A histidine sat on a helix of the target, a lysine-specific metallo-endopeptidase domain-containing protein from Pseudomonadota, next to a proline and about a turn from an aspartate. This patch, a second helical stretch and the adjoining loops formed the site addressed by an antibody Fv. Every structure described here, and every rise or fall in rank, was estimated by computation rather than measured.

Target sequence: MRWARQRAIWIAKNIPSADVYFRNITAGSRSLTALLADSNIWVNFHATLNDFGVTPGAAGFATECAIGPSAFRIGRWTVLATLIHELAHCNGAPGGASTAAEDALPHCGLGTLTEFRTGVDDPHSPYTPGLSG

Starting design: VH: DVQLQESGPSLVKPSQTLSLTCSVTGDSSKVKAASWIRKFPGNRLEYMGYVTYDGDTYYNPSLKSRISITRDTSKNQYYLDLNSVTTEDTATYYCANLLLEYWGQGTLVTVSA VL: DIVLTQSPATLSVTPGNSVSLSCRASQSVGKMLHWYQQKSHESPRLLIKYISRRESGIPSRFRGRGRGTRFRLSINSVETEDFGMYFCQQGFGEPMTFGGGTKLEIK

The two are predicted to dock like this:
């Protein structure tokens, strides 16, 4: 988690498309920079979660989300991608059939969670060279 | 469904200000920020700039200080002002959402004496 | 500005044949490379976003691929409705930029 949060902060500072996307998810959405600075947003580990992550709530802003062990088993780039995806939900991205939270990832220079699961993208080699860890 | 529609004059004289309106109808929640794009004769597309939901703007440096993009969220309208136009500004002007997923029909503006 | 170079400028094809259009970026654009179609007297239509994701309603004969600075749009078995201009667009750098376009025309 610590590494993933530090890399997300670097993304927000160095990849302008990330903050532009996050500010425009829905009415009242904030930049990725602002979300990462908000001490009222909690990102937890969920030991029994079968998915990469979850943000409780059907449609709206949330102050809590969780990341599961399957993201950690794949690697730290998948944890980072999961963190950004769940922060998009905390920022108002709808769940279900919507791609709004998944689309946050290419705006951050990353592959999507679907691509990580299907092997379409390398979870250890993100698209943008500046995101190496 | 969402529809975007550009409106404004089709003819503007050099040195005047070109002013266009983008009206959003239907599911306006799909257009929370707007972009303006123009297509010159010869098929060159130029991204002009955007205004976000919270009022921040970005303007292409190629337009320098000549451009202003504004919004009225209560009317679901977005506005383009381009100052001090020349014949080089003759183009078809489009509005679109921020991510360029939904486009208006476009309006041809000719700058001529 | 990130320059997108499309080739060829014009591509003549008989309906039923397959084609591939090229877009090269002057620097890496990650996955932020998108493809548009514009037919005469119409506005641009988003075909493919994020290199390879077809928009809703786009036929499967359109496929995108690429990474880094080199991208391609393939159209398998071109239909008469496919003729027109094709543009690539990058949204990674500011300003967003478009390629010069490829005109797909009947042979």
């Amino acid at each position: 988690m610590r590494w993933a949060r530090q890399r997300a902060i670097w993304i927000a500072k160095n990849i302008p498309s990330a903050d532009v996307y996050f500010r425009n998810i829905t009415a009242g959405s904030r930049s990725l920079t602002a979300l990462l600075a908000d001490s009222n947003i909690w990102v937890n580990f969920h030991a029994t979660l079968n998915d990469f992550g979850v943000t409780p709530g059907a449609a709206g802003f949330a102050t809590e989300c969780a990341i599961g062990p399957s993201a950690f088993r794949i690697g730290r780039w998948t944890v980072l991608a999961t963190l950004i995806h769940e922060l998009a939900h905390c920022n108002g991205a709808p769940g279900g059939a919507s791609t709004a939270a998944e689309d946050a990832l290419p705006h951050c220079g990353l592959g999507t969670l679907t691509e990580f699961r299907t092997g379409v993208d390398d979870p250890h080699s993100p698209y943008t060279p500046g995101l190496s860890g | 469904d969402v529809q975007l529609q550009e409106s404004g004059p089709s003819l503007v004289k050099p040195s005047q200000t070109l002013s266009l309106t983008c009206s959003v109808t239907g599911d306006s929640s799909k257009v929370k920020a707007a972009s303006w794009i123009r297509k010159f004769p010869g098929n060159r597309l130029e991204y002009m700039g955007y205004v976000t939901y919270d009022g921040d703007t970005y303007y292409n440096p190629s337009l320098k200080s000549r451009i202003s993009i504004t919004r009225d969220t209560s009317k679901n309208q977005y506005y383009l002002d381009l100052n001090s136009v020349t014949t080089e500004d003759t183009a078809t002007y489009y509005c679109a959402n921020l991510l360029l997923e939904y486009w208006g029909q476009g309006t041809l503006v000719t700058v001529s004496a | 500005d990130i320059v997108l170079t499309q080739s060829p400028a014009t591509l003549s094809v008989t309906p039923g044949n397959s084609v591939s259009l090229s877009c090269r970026a002057s620097q890496s654009v990650g996955k932020m490379l998108h493809w548009y179609q514009q037919k005469s007297h119409e506005s641009p239509r988003l075909l493919i976003k994020y290199i390879s994701r077809r928009e809703s309603g786009i036929p499967s004969r359109f496929r995108g691929r690429g990474r880094g600075t080199r991208f391609r749009l393939s159209i398998n078995s071109v239909e008469t409705e496919d003729f027109g201009m094709y543009f690539c667009q990058q949204g990674f750098g500011e300003p967003m930029t478009f390629g010069g376009g490829t005109k797909l025309e009947i042979k």

Numbering is sequential along each chain. Antibody residues are marked heavy-chain or light-chain, and unmarked residues belong to the target.

## Step 1: Light-chain Y50L and R53V

Both mutations lay in CDR-L2. Light-chain Y50 had rested against D103, P106 and H107, hydrogen bonding to the histidine, while light-chain R53 formed a salt bridge with D103. The variant ranked far lower than the starting design and could not be placed reliably. Aliphatic side chains can supply neither polar interaction, which probably contributed.

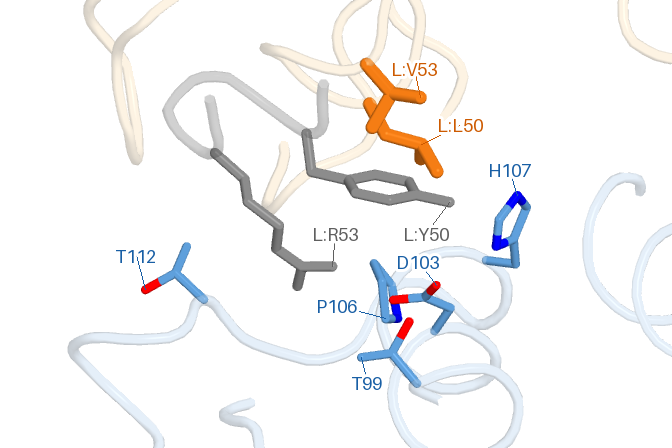
Light-chain Y50L and R53V near D103, P106 and H107, with old side chains gray, new ones orange and target residues blue. The close-ups each come from a single predicted structure, whose polar contacts are dashed; the description keeps to bonds found in a majority of the models.

## Step 2: Heavy-chain Y50I and D54Q

In CDR-H2, heavy-chain Y50 had touched V20, and heavy-chain D54 had paired with the charge of R23. Replacing them with isoleucine and glutamine gave a far lower rank. No dependable pose emerged, so the loss of the ring could not be separated from the loss of the charge.

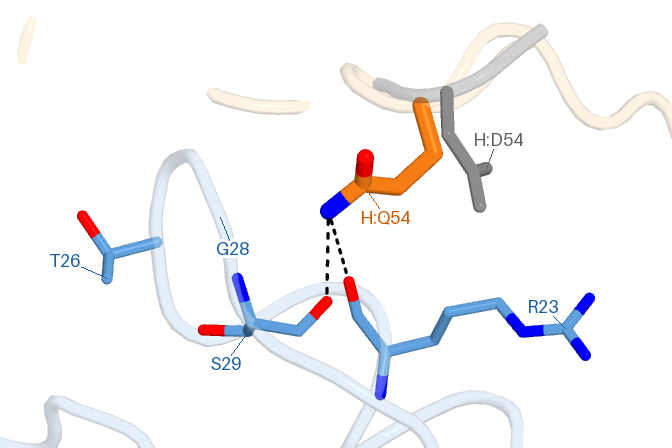
Heavy-chain D54Q near R23, T26, G28 and S29.

## Step 3: Heavy-chain A33W and D54L

Tryptophan replaced heavy-chain A33, a CDR-H1 residue that grazed N24, and leucine replaced the salt-bridging heavy-chain D54. This pair ranked far lower, with its placement uncertain. The indole may have been too large for the space, and leucine offered R23 no polar partner.

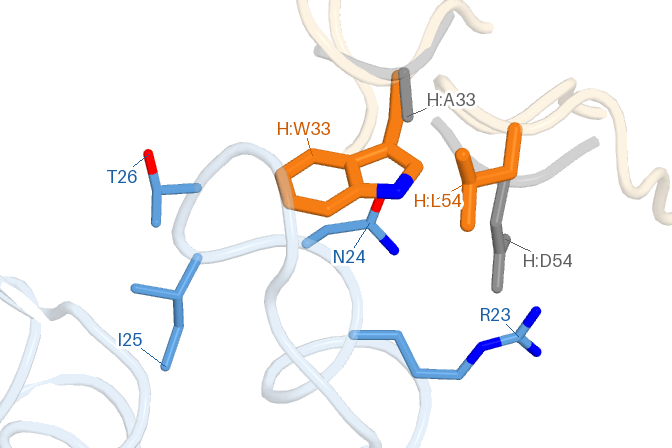
Heavy-chain A33W and D54L, laid onto the earlier design's pose, near R23, N24 and T26.

## Step 4: Light-chain M32D and R53K

Light-chain M32, in CDR-L1, had lain against P106 and H107. It became aspartate, while light-chain R53, the partner of D103, became lysine. The design ranked far lower and lacked a trustworthy pose. Since lysine preserved the positive charge, a carboxylate against proline seemed the likelier problem, although neither mutation was tested alone.

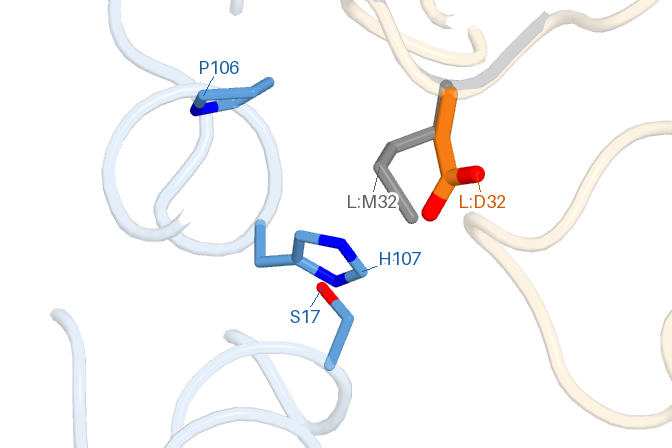
Light-chain M32D, laid onto the earlier design's pose, near P106 and H107.

## Step 5: Heavy-chain K32Y and light-chain K31M

Heavy-chain K32 had contacted T26. Light-chain K31 had made a salt bridge with E115, and had both touched and hydrogen bonded to Y127. With tyrosine and methionine in their respective places, the variant ranked higher and became the working design.

The tyrosine kept the T26 contact and added a hydrogen bond to it. The methionine settled against P106, G111 and T112 instead. Closer packing may have outweighed the lost salt bridge, but the credit belonged to the pair.

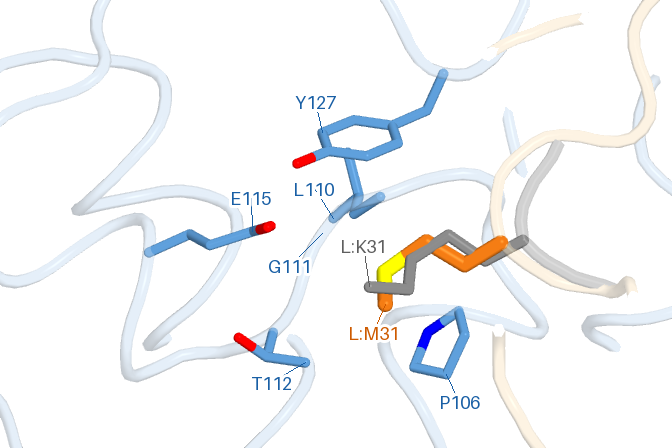
Light-chain K31M among P106, G111, T112, E115 and Y127.

## Step 6: Heavy-chain A33K and light-chain M32T

Lysine took the place of heavy-chain A33, beside N24, and threonine that of light-chain M32, which covered P106 and H107. The result ranked far below the working design, and its position was unresolved. Threonine may have lacked methionine's reach, or lysine may have crowded the interface.

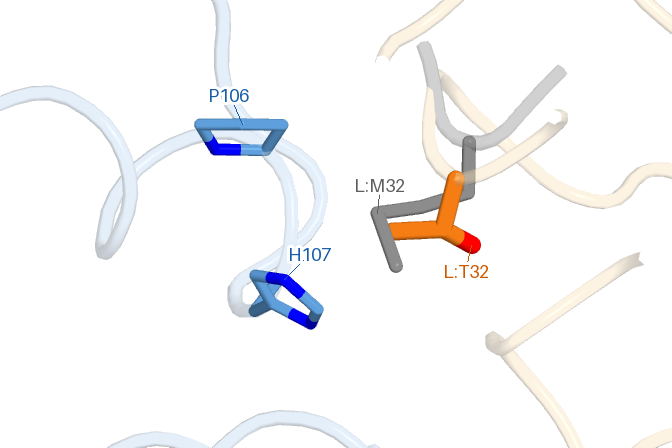
Light-chain M32T beside P106 and H107.

## Step 7: Heavy-chain D56E and light-chain F92I

Heavy-chain D56, in CDR-H2, had lain along R23 and formed a salt bridge with it, while light-chain F92, in CDR-L3, touched I15. Lengthening the acid and exchanging the ring for isoleucine produced a higher rank, and both mutations were carried forward.

The isoleucine retained I15 and gained a backbone-to-backbone hydrogen bond with S17, perhaps because the loop seated differently. The glutamate only brushed R23 in this model, and heavy-chain Y32 lost its hydrogen bond to T26, so the contacts explained the gain only partly.

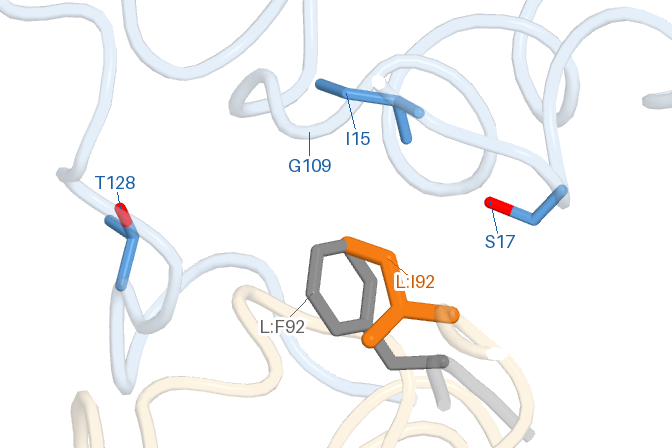
Light-chain F92I near I15 and S17.

## Step 8: Heavy-chain D54N and light-chain I92Y

By now heavy-chain D54 made only marginal contact with R23, while light-chain I92 held I15 and the S17 backbone. The variant carrying asparagine and tyrosine at these positions ranked lower.

The asparagine hydrogen bonded to the backbone of S29, and the tyrosine kept both of isoleucine's interactions, but the pose shifted. Accommodating the larger ring might have caused that movement; the local contacts showed no obvious defect.

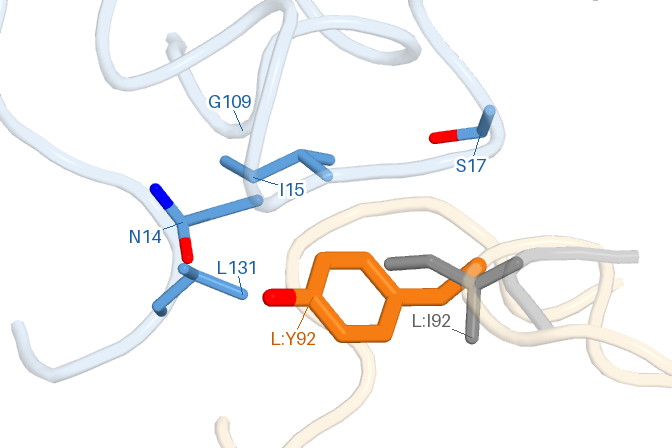
Light-chain I92Y near I15 and S17 in step 8.

## Step 9: Heavy-chain L98F and light-chain I92Y

Heavy-chain L98, in CDR-H3, had nestled against V20 and N24. It became phenylalanine, and tyrosine again replaced light-chain I92 beside I15 and S17. Together they ranked far lower.

The phenylalanine still reached V20 and N24, while the tyrosine touched I15 and T128 but lost the S17 bond. Elsewhere, light-chain S28 reached P129 and light-chain K49 paired with D103, but contacts with G28, H107 and P16 were lost. The added bulk plausibly disturbed the wider fit.

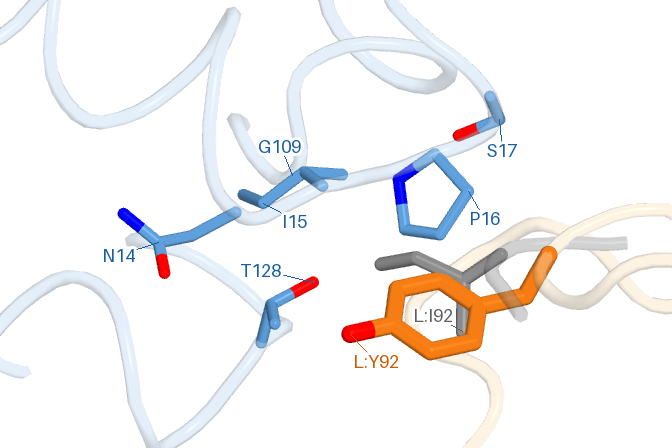
Light-chain I92Y near I15, S17 and T128 in step 9.

## Step 10: Heavy-chain D54N and light-chain M96R

Asparagine again replaced heavy-chain D54, at the fringe of R23, this time alongside arginine at light-chain M96, a CDR-L3 residue with no consistent target contact. The combination ranked higher and became the working design.

The asparagine once more bonded to the S29 backbone, a role suited to its amide. The arginine only skimmed V20, but light-chain I92 gained a further hydrogen bond to S17, suggesting an indirect effect on the loop. Since D54N had also appeared in step 8, its value could not be separated from that of its partner mutation.

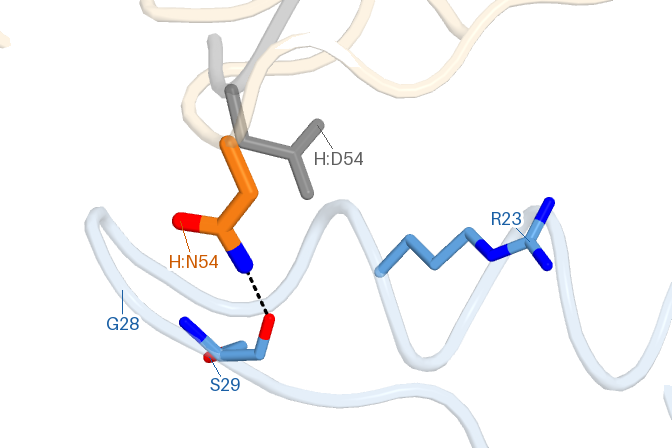
Heavy-chain D54N near R23, G28 and S29.

## Step 11: Heavy-chain A33S and L98F

These mutations converged on N24, which heavy-chain A33 touched lightly and heavy-chain L98 contacted along with V20. The rank was lower than that of the working design.

Serine hydrogen bonded to N24, and phenylalanine preserved leucine's contacts. However, heavy-chain Y32 lost N24, heavy-chain T52 lost R23 and light-chain E94 lost P16. As in step 9, a larger residue at heavy-chain position 98 may have pushed neighboring loops away.

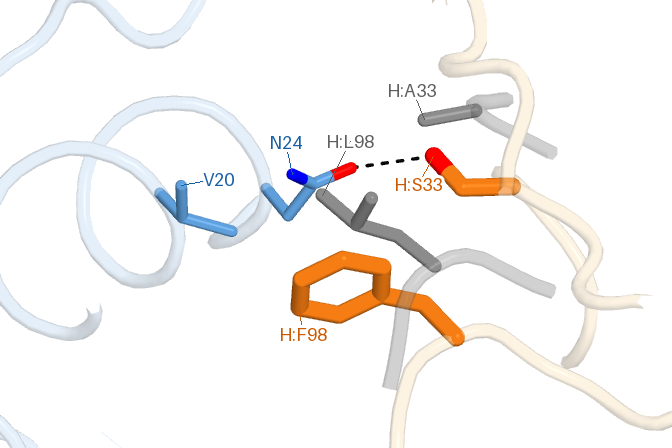
Heavy-chain L98F and A33S beside V20 and N24.

## Step 12: Heavy-chain Y53N and N54F

Heavy-chain Y53 had covered A27 and G28, and heavy-chain N54 had bonded to the S29 backbone. These mutations, which in effect moved the ring along CDR-H2, ranked lower.

The new asparagine found no steady partner, and the phenylalanine merely skirted A27, G28 and S29. Heavy-chain L99 gained N24, but heavy-chain Y50 lost a hydrogen bond to R23. The target loop apparently suited the original order of ring and amide.

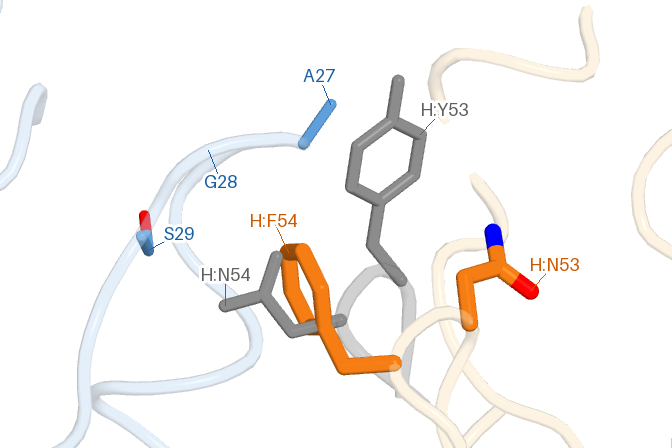
Heavy-chain N54F and Y53N beside A27, G28 and S29.

## Step 13: Heavy-chain A33R and T52Y

Arginine replaced heavy-chain A33, near N24, and tyrosine replaced heavy-chain T52, which leaned on R23. A far lower rank followed.

The arginine touched N24 and hydrogen bonded to the backbones of R23 and T26, and the tyrosine still met R23. Yet the pose moved, and heavy-chain Y32, Y50 and Y53 lost interactions with N24, R23 and A27, respectively. The larger side chains probably made their contacts at their neighbors' expense.

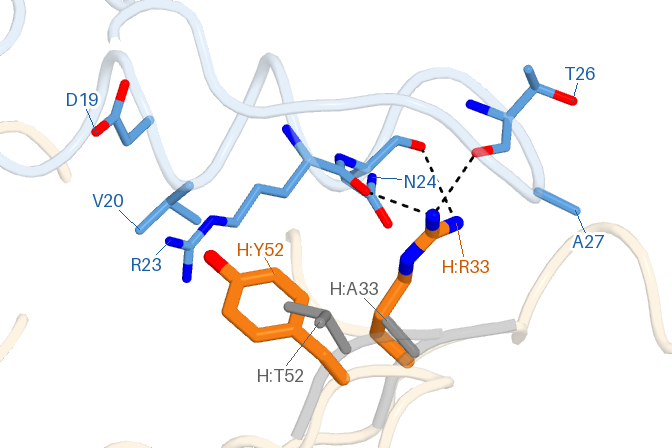
Heavy-chain A33R and T52Y around R23, N24 and T26.

## Step 14: Heavy-chain Y53N and light-chain I92F

Heavy-chain Y53, over A27 and G28, again became asparagine, while light-chain I92, against I15 and S17, reverted to phenylalanine. This variant ranked far lower.

The asparagine was again disengaged, and the phenylalanine kept I15 without bonding to S17. Interactions of heavy-chain T52 with R23, heavy-chain N54 with S29 and light-chain E94 with P16 also disappeared. Both chains seemed to have loosened their hold.

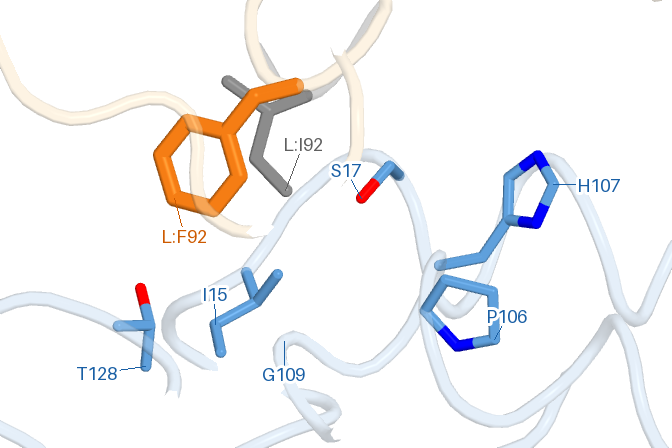
Light-chain I92F near I15 and S17.

## Step 15: Heavy-chain L98I and light-chain Y50I

Isoleucine replaced both heavy-chain L98, against V20 and N24, and light-chain Y50, which spanned D103, P106 and H107. The pair ranked far below the working design.

Heavy-chain I98 retained leucine's contacts, whereas light-chain I50 kept only P106, and light-chain M31 slipped off that proline. Consistent with step 1, removal of the tyrosine and its hydrogen bond to H107 was the likelier cause.

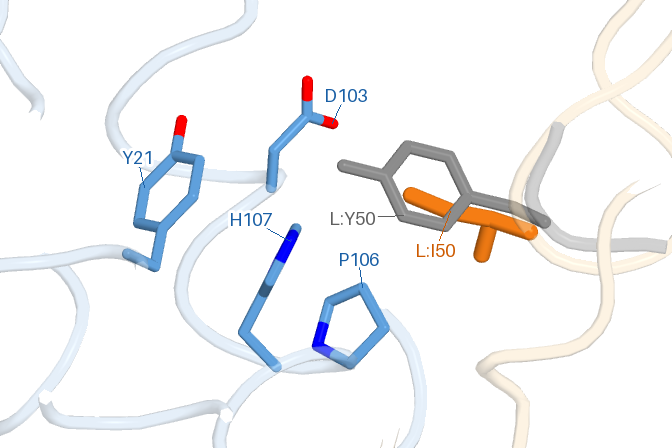
Light-chain Y50I near D103, P106 and H107.

## What the predictions favored

The best design came from step 10 and ranked far higher than the start, with a moderately confident predicted interface. It carried heavy-chain K32Y, D54N and D56E, and light-chain K31M, F92I and M96R.

Final design: VH: DVQLQESGPSLVKPSQTLSLTCSVTGDSSKVYAASWIRKFPGNRLEYMGYVTYNGETYYNPSLKSRISITRDTSKNQYYLDLNSVTTEDTATYYCANLLLEYWGQGTLVTVSA VL: DIVLTQSPATLSVTPGNSVSLSCRASQSVGMMLHWYQQKSHESPRLLIKYISRRESGIPSRFRGRGRGTRFRLSINSVETEDFGMYFCQQGIGEPRTFGGGTKLEIK

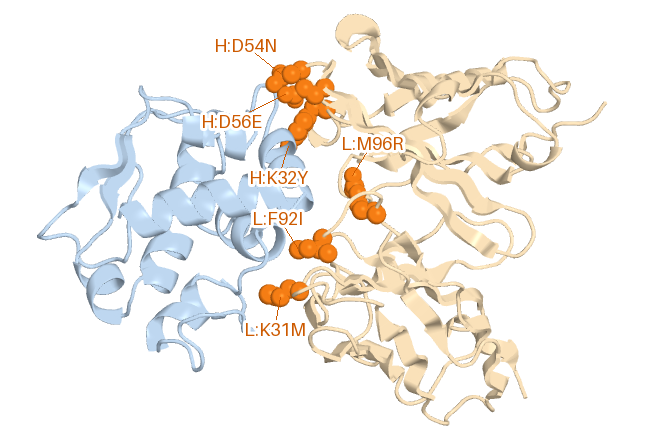
The final complex, with the target pale blue, the binder pale orange and side chains differing from the start as orange spheres.

Because mutations came in pairs, individual preferences remained inferences. Around D103, P106 and H107, the predictions favored a hydrogen-bonding aromatic at light-chain 50, arginine at light-chain 53 and flexible, nonpolar methionines at light-chain 31 and 32. Near I15 and S17, they favored isoleucine at light-chain 92, with light-chain E94 against P16 and V20.

Along V20 to S29, they favored aliphatic heavy-chain L98 and L99 against V20, Y21 and N24, framed by tyrosines at heavy-chain 32, 50 and 53. In the final model, heavy-chain Y32 bonded to the backbone from N24 to T26, heavy-chain E56 formed a salt bridge with R23, and the amide of heavy-chain N54 met the S29 backbone.

The predictions disfavored designs that removed those tyrosines or light-chain Y50, put short polar residues at light-chain 32, or added bulk at heavy-chain 33, 52 or 98 or light-chain 92. New hydrogen bonds brought no predicted advantage when they came with the loss of surrounding contacts.